Interface changes in a minibinder against a bacterial polyketide cyclase

The target is a bacterial polyketide cyclase with this sequence: MNHMEKDVIKQLYTDCLTVNTHADPAAIMGNLLADDFQSIGSVETKGKAALIGQVQFFWKLIPDLKWDVQEMIQEGDKVVVRSIASGSPKGDFMGTPTDGSKSFKIMTIDIHTVVGGKIKQAYHLEDWAVGMQQLRG

The starting design is a 67-residue minibinder: GLITFEELAKLAKENGLAPEDYFYKVYKDDEELMAEILSNIIDKAGDNKDAMRFLSRFFIKYIGFSL

Co-folded model of the target and the binder:
Amino acid sequence: MNHMEKDVIKQLYTDCLTVNTHADPAAIMGNLLADDFQSIGSVETKGKAALIGQVQFFWKLIPDLKWDVQEMIQEGDKVVVRSIASGSPKGDFMGTPTDGSKSFKIMTIDIHTVVGGKIKQAYHLEDWAVGMQQLRG
Amino acid sequence: GLITFEELAKLAKENGLAPEDYFYKVYKDDEELMAEILSNIIDKAGDNKDAMRFLSRFFIKYIGFSL
């Protein structure tokens, strides 16, 4: 029964993927992610530095960004997280102008591999097709 | 120091490229420097619509929008 891996993953969501007033996401992710970390989506793979930059950008773009964990399932070194991601972006959002008056609320599923107390790899599936419909609506 | 968004935009224009395309072309092989420049641009963007547009387009085109 390994709760250390779940605790590492939970900190990512509570302190970095959700905008807050107490944490510095660059510092925390710098500690939580392995140096050779890879985030793998359907199309692109990105490394540690790119993901940190993207999170820093999302905090500016989506001041109310929340990645609300719904369930977390662990098997060995894999931690699977189902979440509800929500926010009201202010700015150019995937080519769509936004001003904070519209919001997205989408489901996400991520599969993390945690090795030696650090996140080595993550697969991500995020329902932006629905999110963009909500923002364009 | 680090290139600013304004300097980047000027160089991109001089090279006939959108800022996101120029930035990727020049910095894609130095991930640490690219990240440092992006972090500084993000920090200083504030209400600068051109900087925010550059960031949005860069992440969509070259990094992917999924986290």
């Amino acid at each position: 029964m390994n709760h250390m891996e779940k605790d590492v993953i939970k900190q990512l969501y509570t302190d970095c993927l959700t905008v807050n007033t107490h944490a510095d996401p660059a510092a925390i992710m710098g500690n939580l992610l392995a140096d050779d970390f890879q985030s793998i989506g359907s199309v692109e793979t990105k490394g540690k530095a790119a993901l940190i930059g993207q999170v820093q950008f999302f905090w500016k773009l989506i001041p109310d960004l929340k990645w609300d964990v719904q369930e977390m399932i662990q098997e060995g070194d894999k931690v699977v997280v189902r979440s509800i991601a929500s926010g009201s972006p202010k700015g150019d959002f995937m080519g769509t102008p936004t001003d904070g008056s519209k919001s997205f609320k989408i489901m996400t599923i991520d599969i993390h591999t945690v090795v030696g107390g650090k996140i080595k790899q993550a697969y991500h599936l995020e329902d932006w097709a629905v999110g963009m419909q909500q923002l364009r609506g | 120091g680090l290139i600013t968004f304004e300097e980047l935009a000027k160089l991109a224009k001089e090279n006939g490229l959108a800022p996101e395309d120029y930035f990727y072309k020049v910095y894609k092989d130095d991930e640490e420097l690219m990240a440092e420049i992006l972090s500084n641009i993000i920090d200083k963007a504030g209400d600068n619509k051109d900087a925010m547009r550059f960031l949005s387009r860069f992440f969509i085109k070259y990094i992917g929008f999924s986290l």

All structures and outcomes described here come from computed predictions of the interface, and none is a measurement.

The first mutant makes two changes to the starting binder, R53V and G64K. R53, in helix 4, lies against target D92, while G64, in the C-terminal loop, hydrogen-bonds through its backbone to target K46 and Q54. Predicted binding is far weaker. The mutant cannot be placed reliably on the target, so there are no new contacts to interpret, and this pair alone does not show which change is responsible. The starting design remains the parent, the best design so far and the one on which the next mutant is built.

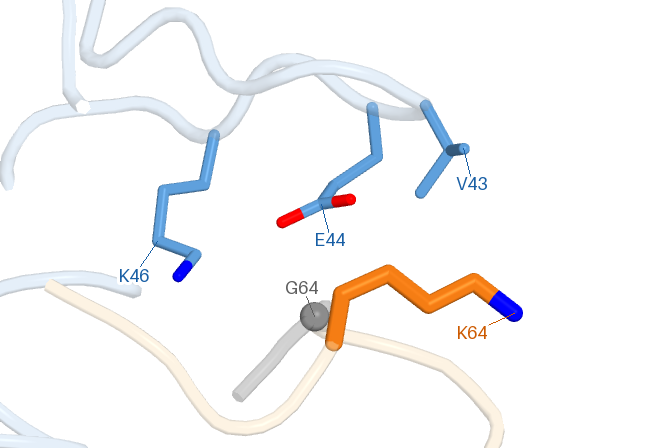
Binder change G64K near target V43, E44 and K46, with the old side chain in gray, the new one in orange and target residues in blue. Throughout, dashed lines are the polar contacts of just the one model drawn; a bond that most other predictions lack is treated as absent in the text.

Next, the binder takes L17E and F65P. Its L17 is a loop residue with no lasting target contact. F65, in the C-terminal loop, touches target F58, F93, M94 and W128 and makes a backbone hydrogen bond to Q54. The modelled interface improves, and both changes are carried forward. E17 also stays clear of the target, while P65 keeps the bond to Q54 and packs only against M94. Binder L67 loses a backbone bond to target S39. These contacts do not explain the gain; proline may stiffen the loop in a useful shape, but its effect cannot be separated from that of L17E.

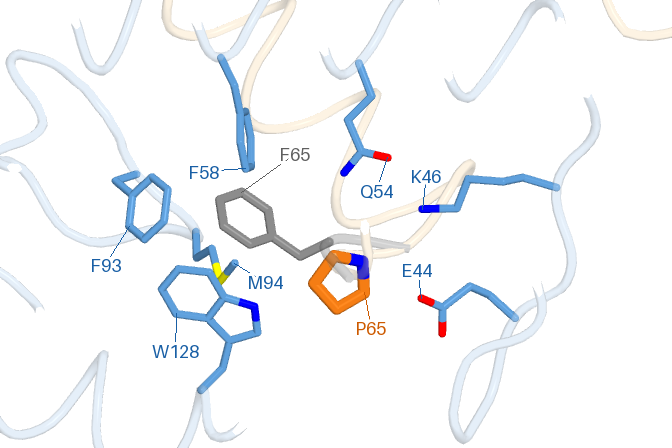
Binder change F65P among target E44, K46, Q54, F58, F93, M94 and W128.

I60F replaces a helix 4 isoleucine that only grazes target M94. The mutant is a better predicted binder and becomes the parent. F60 reaches target F58, L61, F93 and M94, and binder S56 gains a hydrogen bond to target D92. The larger ring probably fills a hydrophobic patch that isoleucine cannot span, including residues that F65 touches in the starting design.

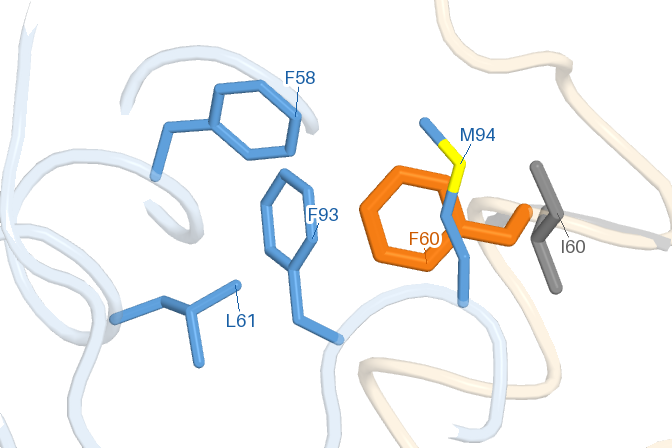
Binder change I60F with target F58, L61, F93 and M94.

M52F alters a helix 4 methionine that rests on target F57, K60 and L61. This change is expected to hurt, and M52 stays. F52 still meets F57 and K60 but no longer L61, and binder S56 loses its added bond to target D92. A flexible methionine may follow this surface more closely than a rigid ring can.

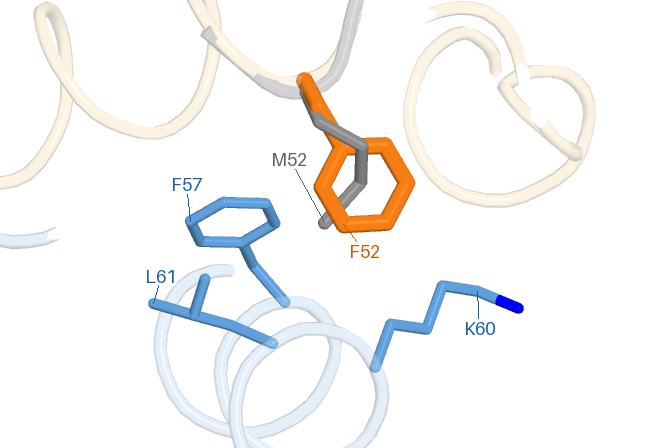
Binder change M52F beside target F57, K60 and L61.

L55F and L67H come together. Binder L55, in helix 4, lies against target F57. The terminal L67 contacts target L17, Q54, F58 and W67, with a backbone hydrogen bond to E126. The result is a much poorer predicted binder, and neither change is kept. No dependable bound arrangement emerges. Polar histidine may be ill suited to the largely hydrophobic pocket around L67, or a ring at 55 may crowd F57; the mutant does not distinguish these possibilities.

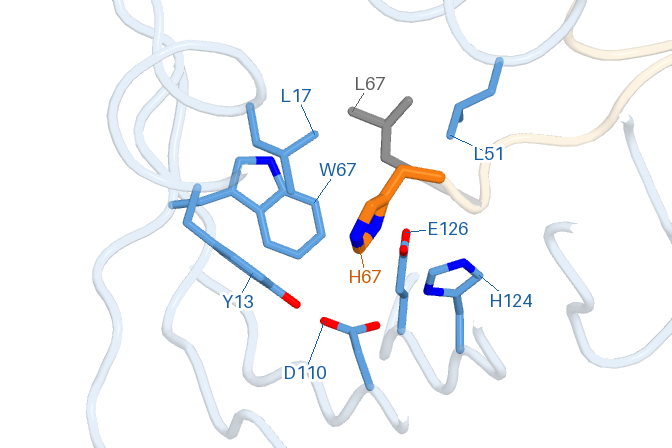
Binder change L67H with target Y13, L17, L51, W67, D110, H124 and E126.

G64Y puts an aromatic side chain on the loop glycine whose backbone bonds to target K46 and Q54. The modelled interface deteriorates sharply, so the parent stands. Y64 touches target V43 and E44 and keeps the bond to Q54, but not to K46. Binder L67 picks up target S39 and L51, while the binder loses M52's contact with target L61, a bond from S56 to D92 and S66's backbone bond to E44. Glycine probably permits a turn or a close approach that a large side chain disturbs.

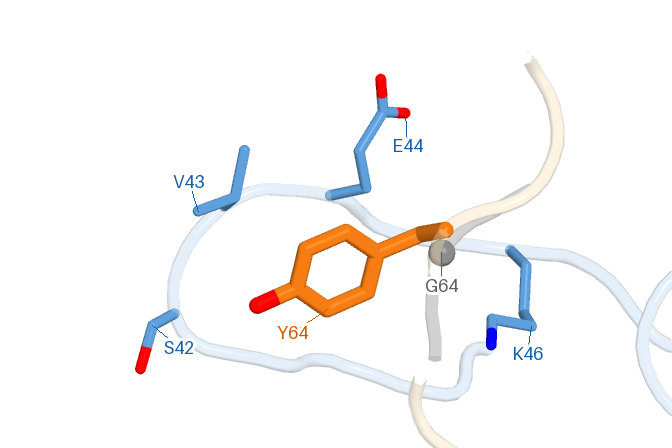
Binder change G64Y near target S42, V43, E44 and K46.

Another mutant pairs S56M with P65Y. S56, in helix 4, touches target F57 and D92 and hydrogen-bonds to the latter. In this parent, loop residue P65 contacts target M94 and W128 and bonds through its backbone to Q54. The pair is predicted to destabilize the complex greatly and is dropped. Both new residues keep their packing partners but lose the hydrogen bonds, and backbone bonds from binder G64 to target K46 and from S66 to E44 also go. Removing the serine hydroxyl, loosening the loop, or both could account for the result.

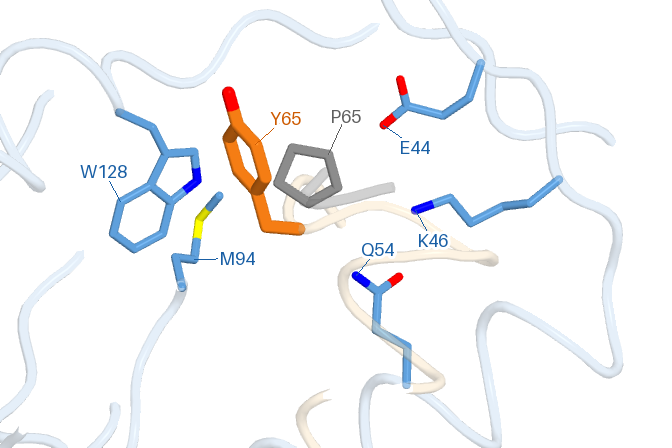
Binder change P65Y with target E44, K46, Q54, M94 and W128.

R57K exchanges one positive residue for another at a helix 4 position that just brushes target D92. Predicted binding is essentially unchanged, and the parent keeps R57. Lysine makes the same marginal contact, which suggests that the exact shape of this side chain matters little.

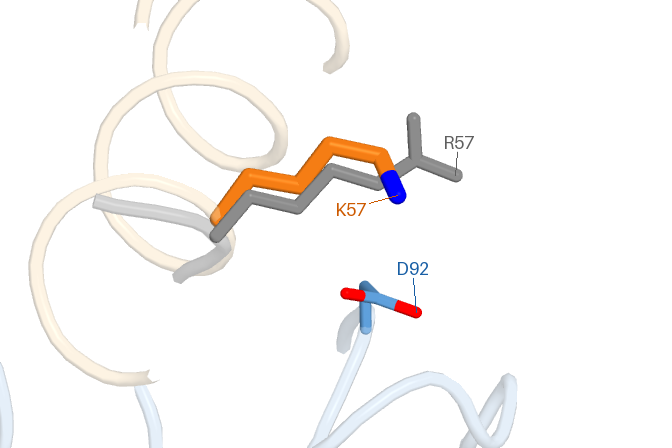
Binder change R57K beside target D92.

L55R and I63P both fall in helix 4. L55 touches target F57, while I63 lies against target K46 and A50 and makes a backbone hydrogen bond to K46. Together they are expected to hurt badly, and both are discarded. The prediction gives no trustworthy placement of the binder. Arginine brings a charge to a hydrophobic contact and proline can distort the end of a helix, so either could be responsible.

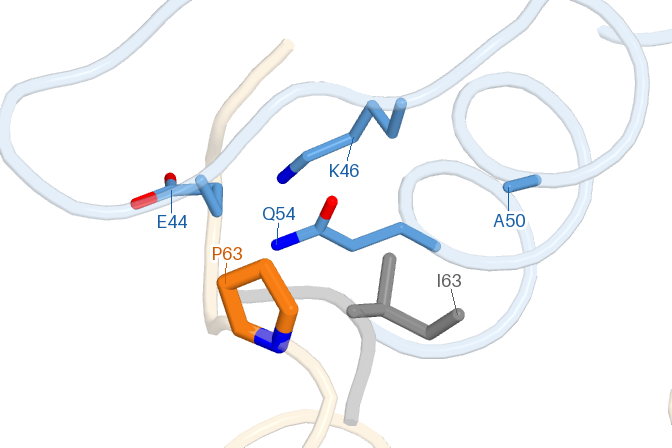
Binder change I63P, overlaid on the parent's pose, with target E44, K46, A50 and Q54.

G64K now appears alone, again replacing the glycine that bonds to target K46 and Q54. Predicted binding is far weaker than the parent's, and G64 stays. K64 retains those backbone bonds and touches target E44, but neighboring S66 loses its hydrogen bonding to E44, and binder S56 loses a bond to target D92. Since lysine and tyrosine fare similarly, the likelier cause is the loss of glycine's small size and backbone freedom, rather than charge alone.

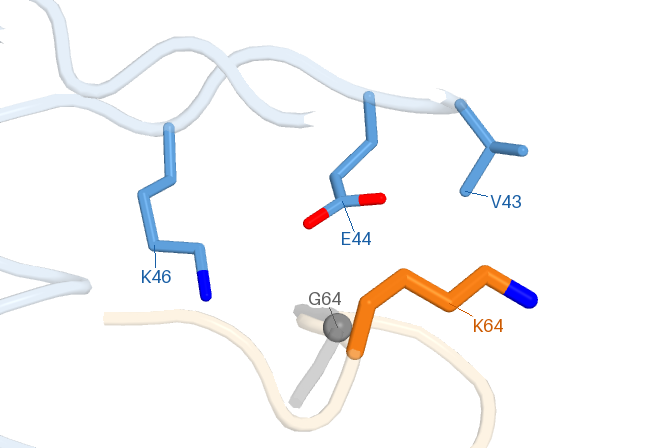
Binder change G64K with target V43, E44 and K46.

L55I and I63W change the helix 4 leucine that meets target F57 and the isoleucine that meets K46 and A50. This mutant is a far poorer predicted binder and is set aside. I55 still touches F57; W63 keeps A50 and the backbone bond to K46 but no longer packs against that lysine. Binder E31 and A35 gain contacts around target G47, A49 and A50, while binder I42 and M52 lose target Q56 and L61, respectively. The binder seems to tilt, perhaps because of the bulky tryptophan, though neither change is isolated.

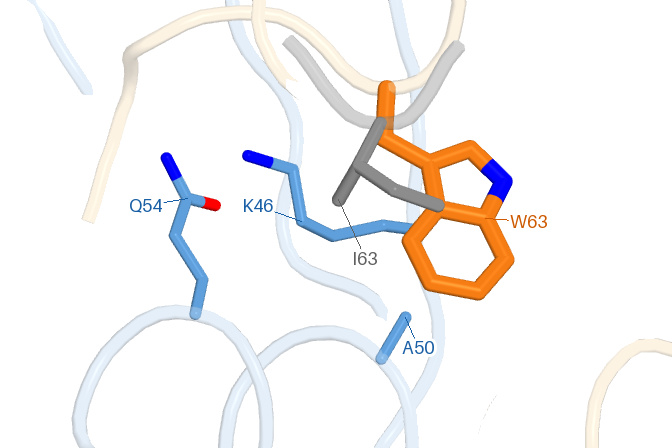
Binder change I63W near target K46, A50 and Q54.

A35F enlarges a helix 3 alanine that scarcely reaches target A49. The change is predicted to stabilize the complex and joins the parent. F35 lies across target A49 and A50, binder S39 gains a hydrogen bond to target Q56, and binder I63 and S66 come against target Q54 and E126, respectively. Hydrogen bonds from binder S56 to target D92, G64 to K46 and P65 to Q54 are lost. The small alanines probably leave a flat surface for the ring to cover, and the new contacts appear to outweigh the losses.

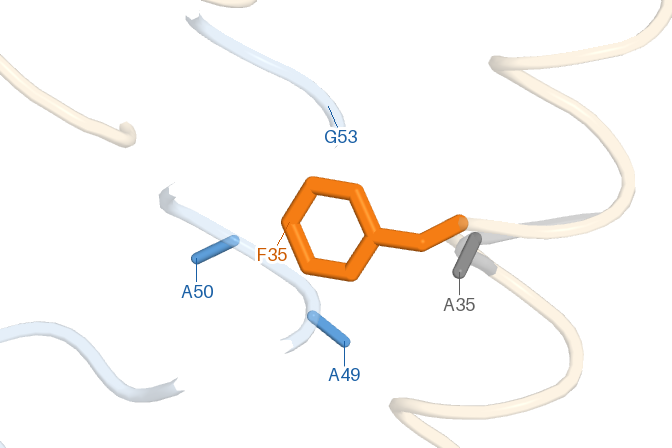
Binder change A35F with target A49, A50 and G53.

F35M swaps that ring, which covers target A49 and A50, for a flexible chain. Predicted binding is weaker, so F35 is retained. M35 touches the same residues, and the contacts alone do not explain the difference. A broad, rigid ring may cover this shallow surface better.

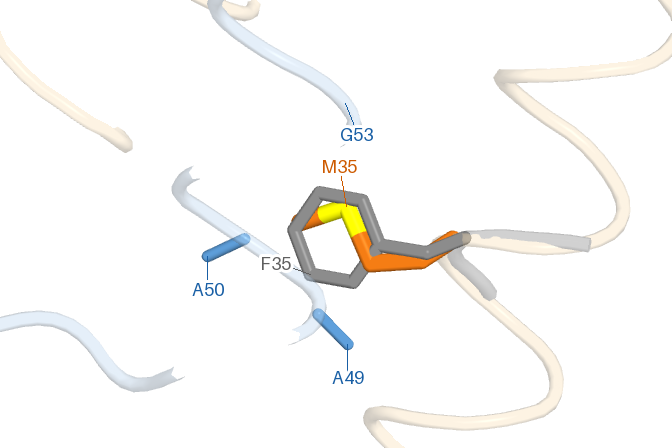
Binder change F35M beside target A49, A50 and G53.

L55M changes only the helix 4 leucine that rests on target F57. The modelled interface deteriorates, and the parent keeps L55. M55 still contacts F57 and binder P65 regains its bond to target Q54, but binder M52, I63 and S66 lose their packing against target L61, Q54 and E126, respectively. Leucine's shape may help seat the helix so that these other contacts can form.

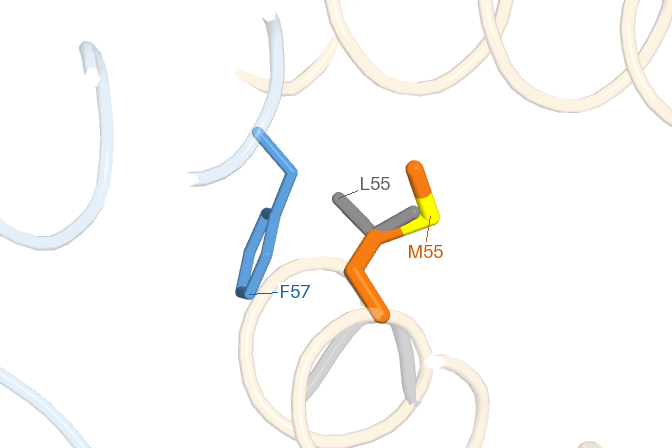
Binder change L55M next to target F57.

L55P puts proline at the same position, where leucine meets target F57. It is predicted to destabilize the complex severely and is not kept. P55 still touches F57, as binder F60 now does, but binder S39 and I42 lose target Q56, and M52 loses L61. Proline lacks the backbone NH needed for helical hydrogen bonding, so it probably distorts helix 4 and shifts helix 3 with it.

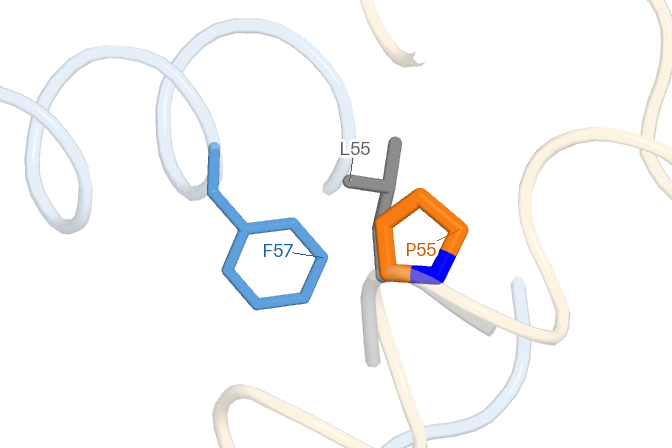
Binder change L55P with target F57.

S66Y replaces a loop serine that touches target E126 and bonds through its backbone to K46 and Q54. Predicted binding stays about level, and S66 remains in the parent. Y66 spreads over target G41, E44, H124, E126 and W128, keeps the backbone bonds and adds another to E44. Next door, however, binder L67 loses its bond to target S39 and its contact with L51. The gains at one position may be offset by a looser fit at the next.

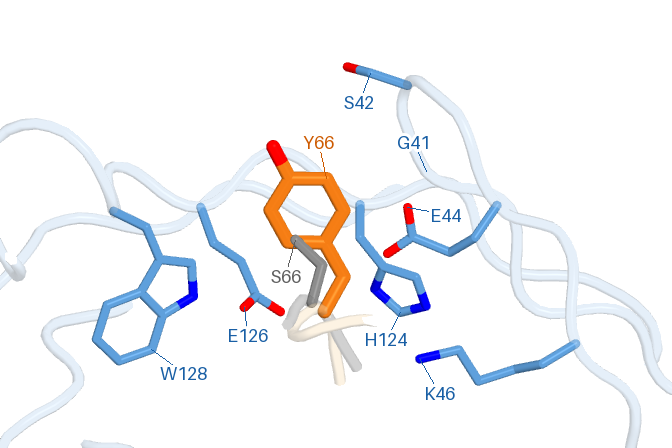
Binder change S66Y among target G41, S42, E44, K46, H124, E126 and W128.

L55M is then combined with G64R. In the parent, L55 lies against target F57 and the G64 backbone bonds to Q54. The mutant is a much poorer predicted binder and is dropped. M55 keeps F57, while R64 loses the Q54 bond and forms a salt bridge with target E126, close to the like charge of K46. Binder L67 gains target M94, W128 and M132, and I63 loses its bond to K46 and its contact with Q54, suggesting a rearranged loop. L55M alone carries a smaller predicted cost, so replacing the glycine probably adds to the damage despite the salt bridge.

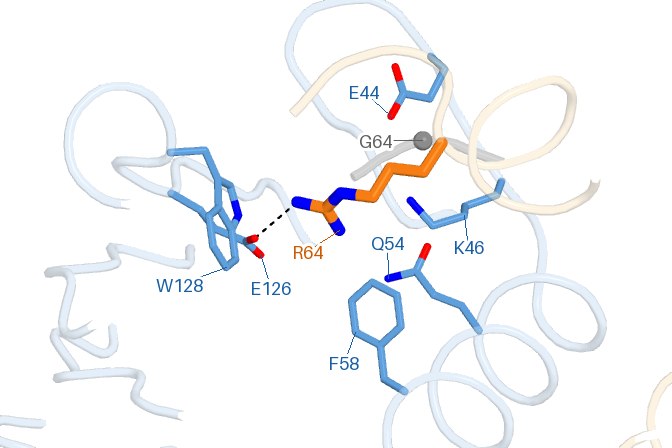
Binder change G64R with target E44, K46, Q54, F58, E126 and W128.

The best design overall carries L17E, A35F, I60F and F65P, and its predicted binding is far stronger than that of the starting design.

Its sequence is: GLITFEELAKLAKENGEAPEDYFYKVYKDDEELMFEILSNIIDKAGDNKDAMRFLSRFFFKYIGPSL

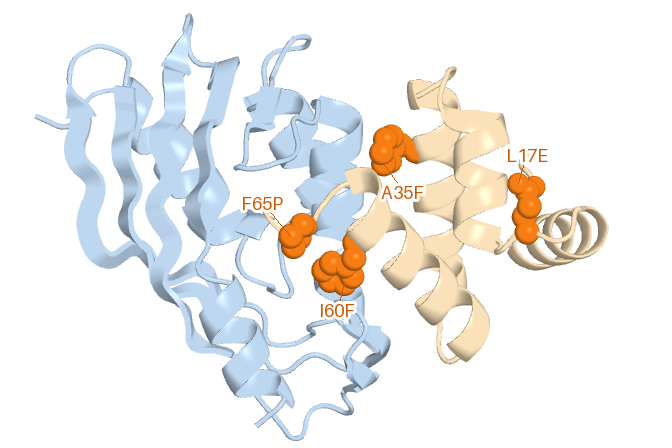
The whole final complex, with the target in pale blue, the binder in pale orange and the side chains that differ from the start as orange spheres.

Against this target, the predictions favor a mainly hydrophobic face on helices 3 and 4, followed by a closely fitted loop. Binder I42, M52, L55, S56 and F59 surround target F57, with methionine preferred over phenylalanine at 52 and leucine over methionine or proline at 55. Phenylalanine is favored at two positions where smaller residues hardly reach the target: 60, against F58, L61, F93 and M94, and 35, over A49 and A50. The binder's small polar S39 and S56 hydrogen-bond to target Q56 and the D92 backbone, respectively, and its aliphatic I63 covers target K46, A50 and Q54.

In the loop, the predictions favor glycine at 64. The best design has proline at 65, against target M94 and W128, although no mutant changes that position alone. Position 66 accepts serine or tyrosine, both bonding through the backbone to target K46 and Q54. Binder L67 fills the pocket of target L17, L51, Q54, F58 and W67, with backbone bonds to target S39 and E126. The clearest things to avoid are a large side chain at 64 and proline at 55. Methionine at 56, proline or tryptophan at 63, tyrosine at 65 and histidine at 67 are also suspect, as are the other replacements at 55, but the evidence against them comes only from paired changes.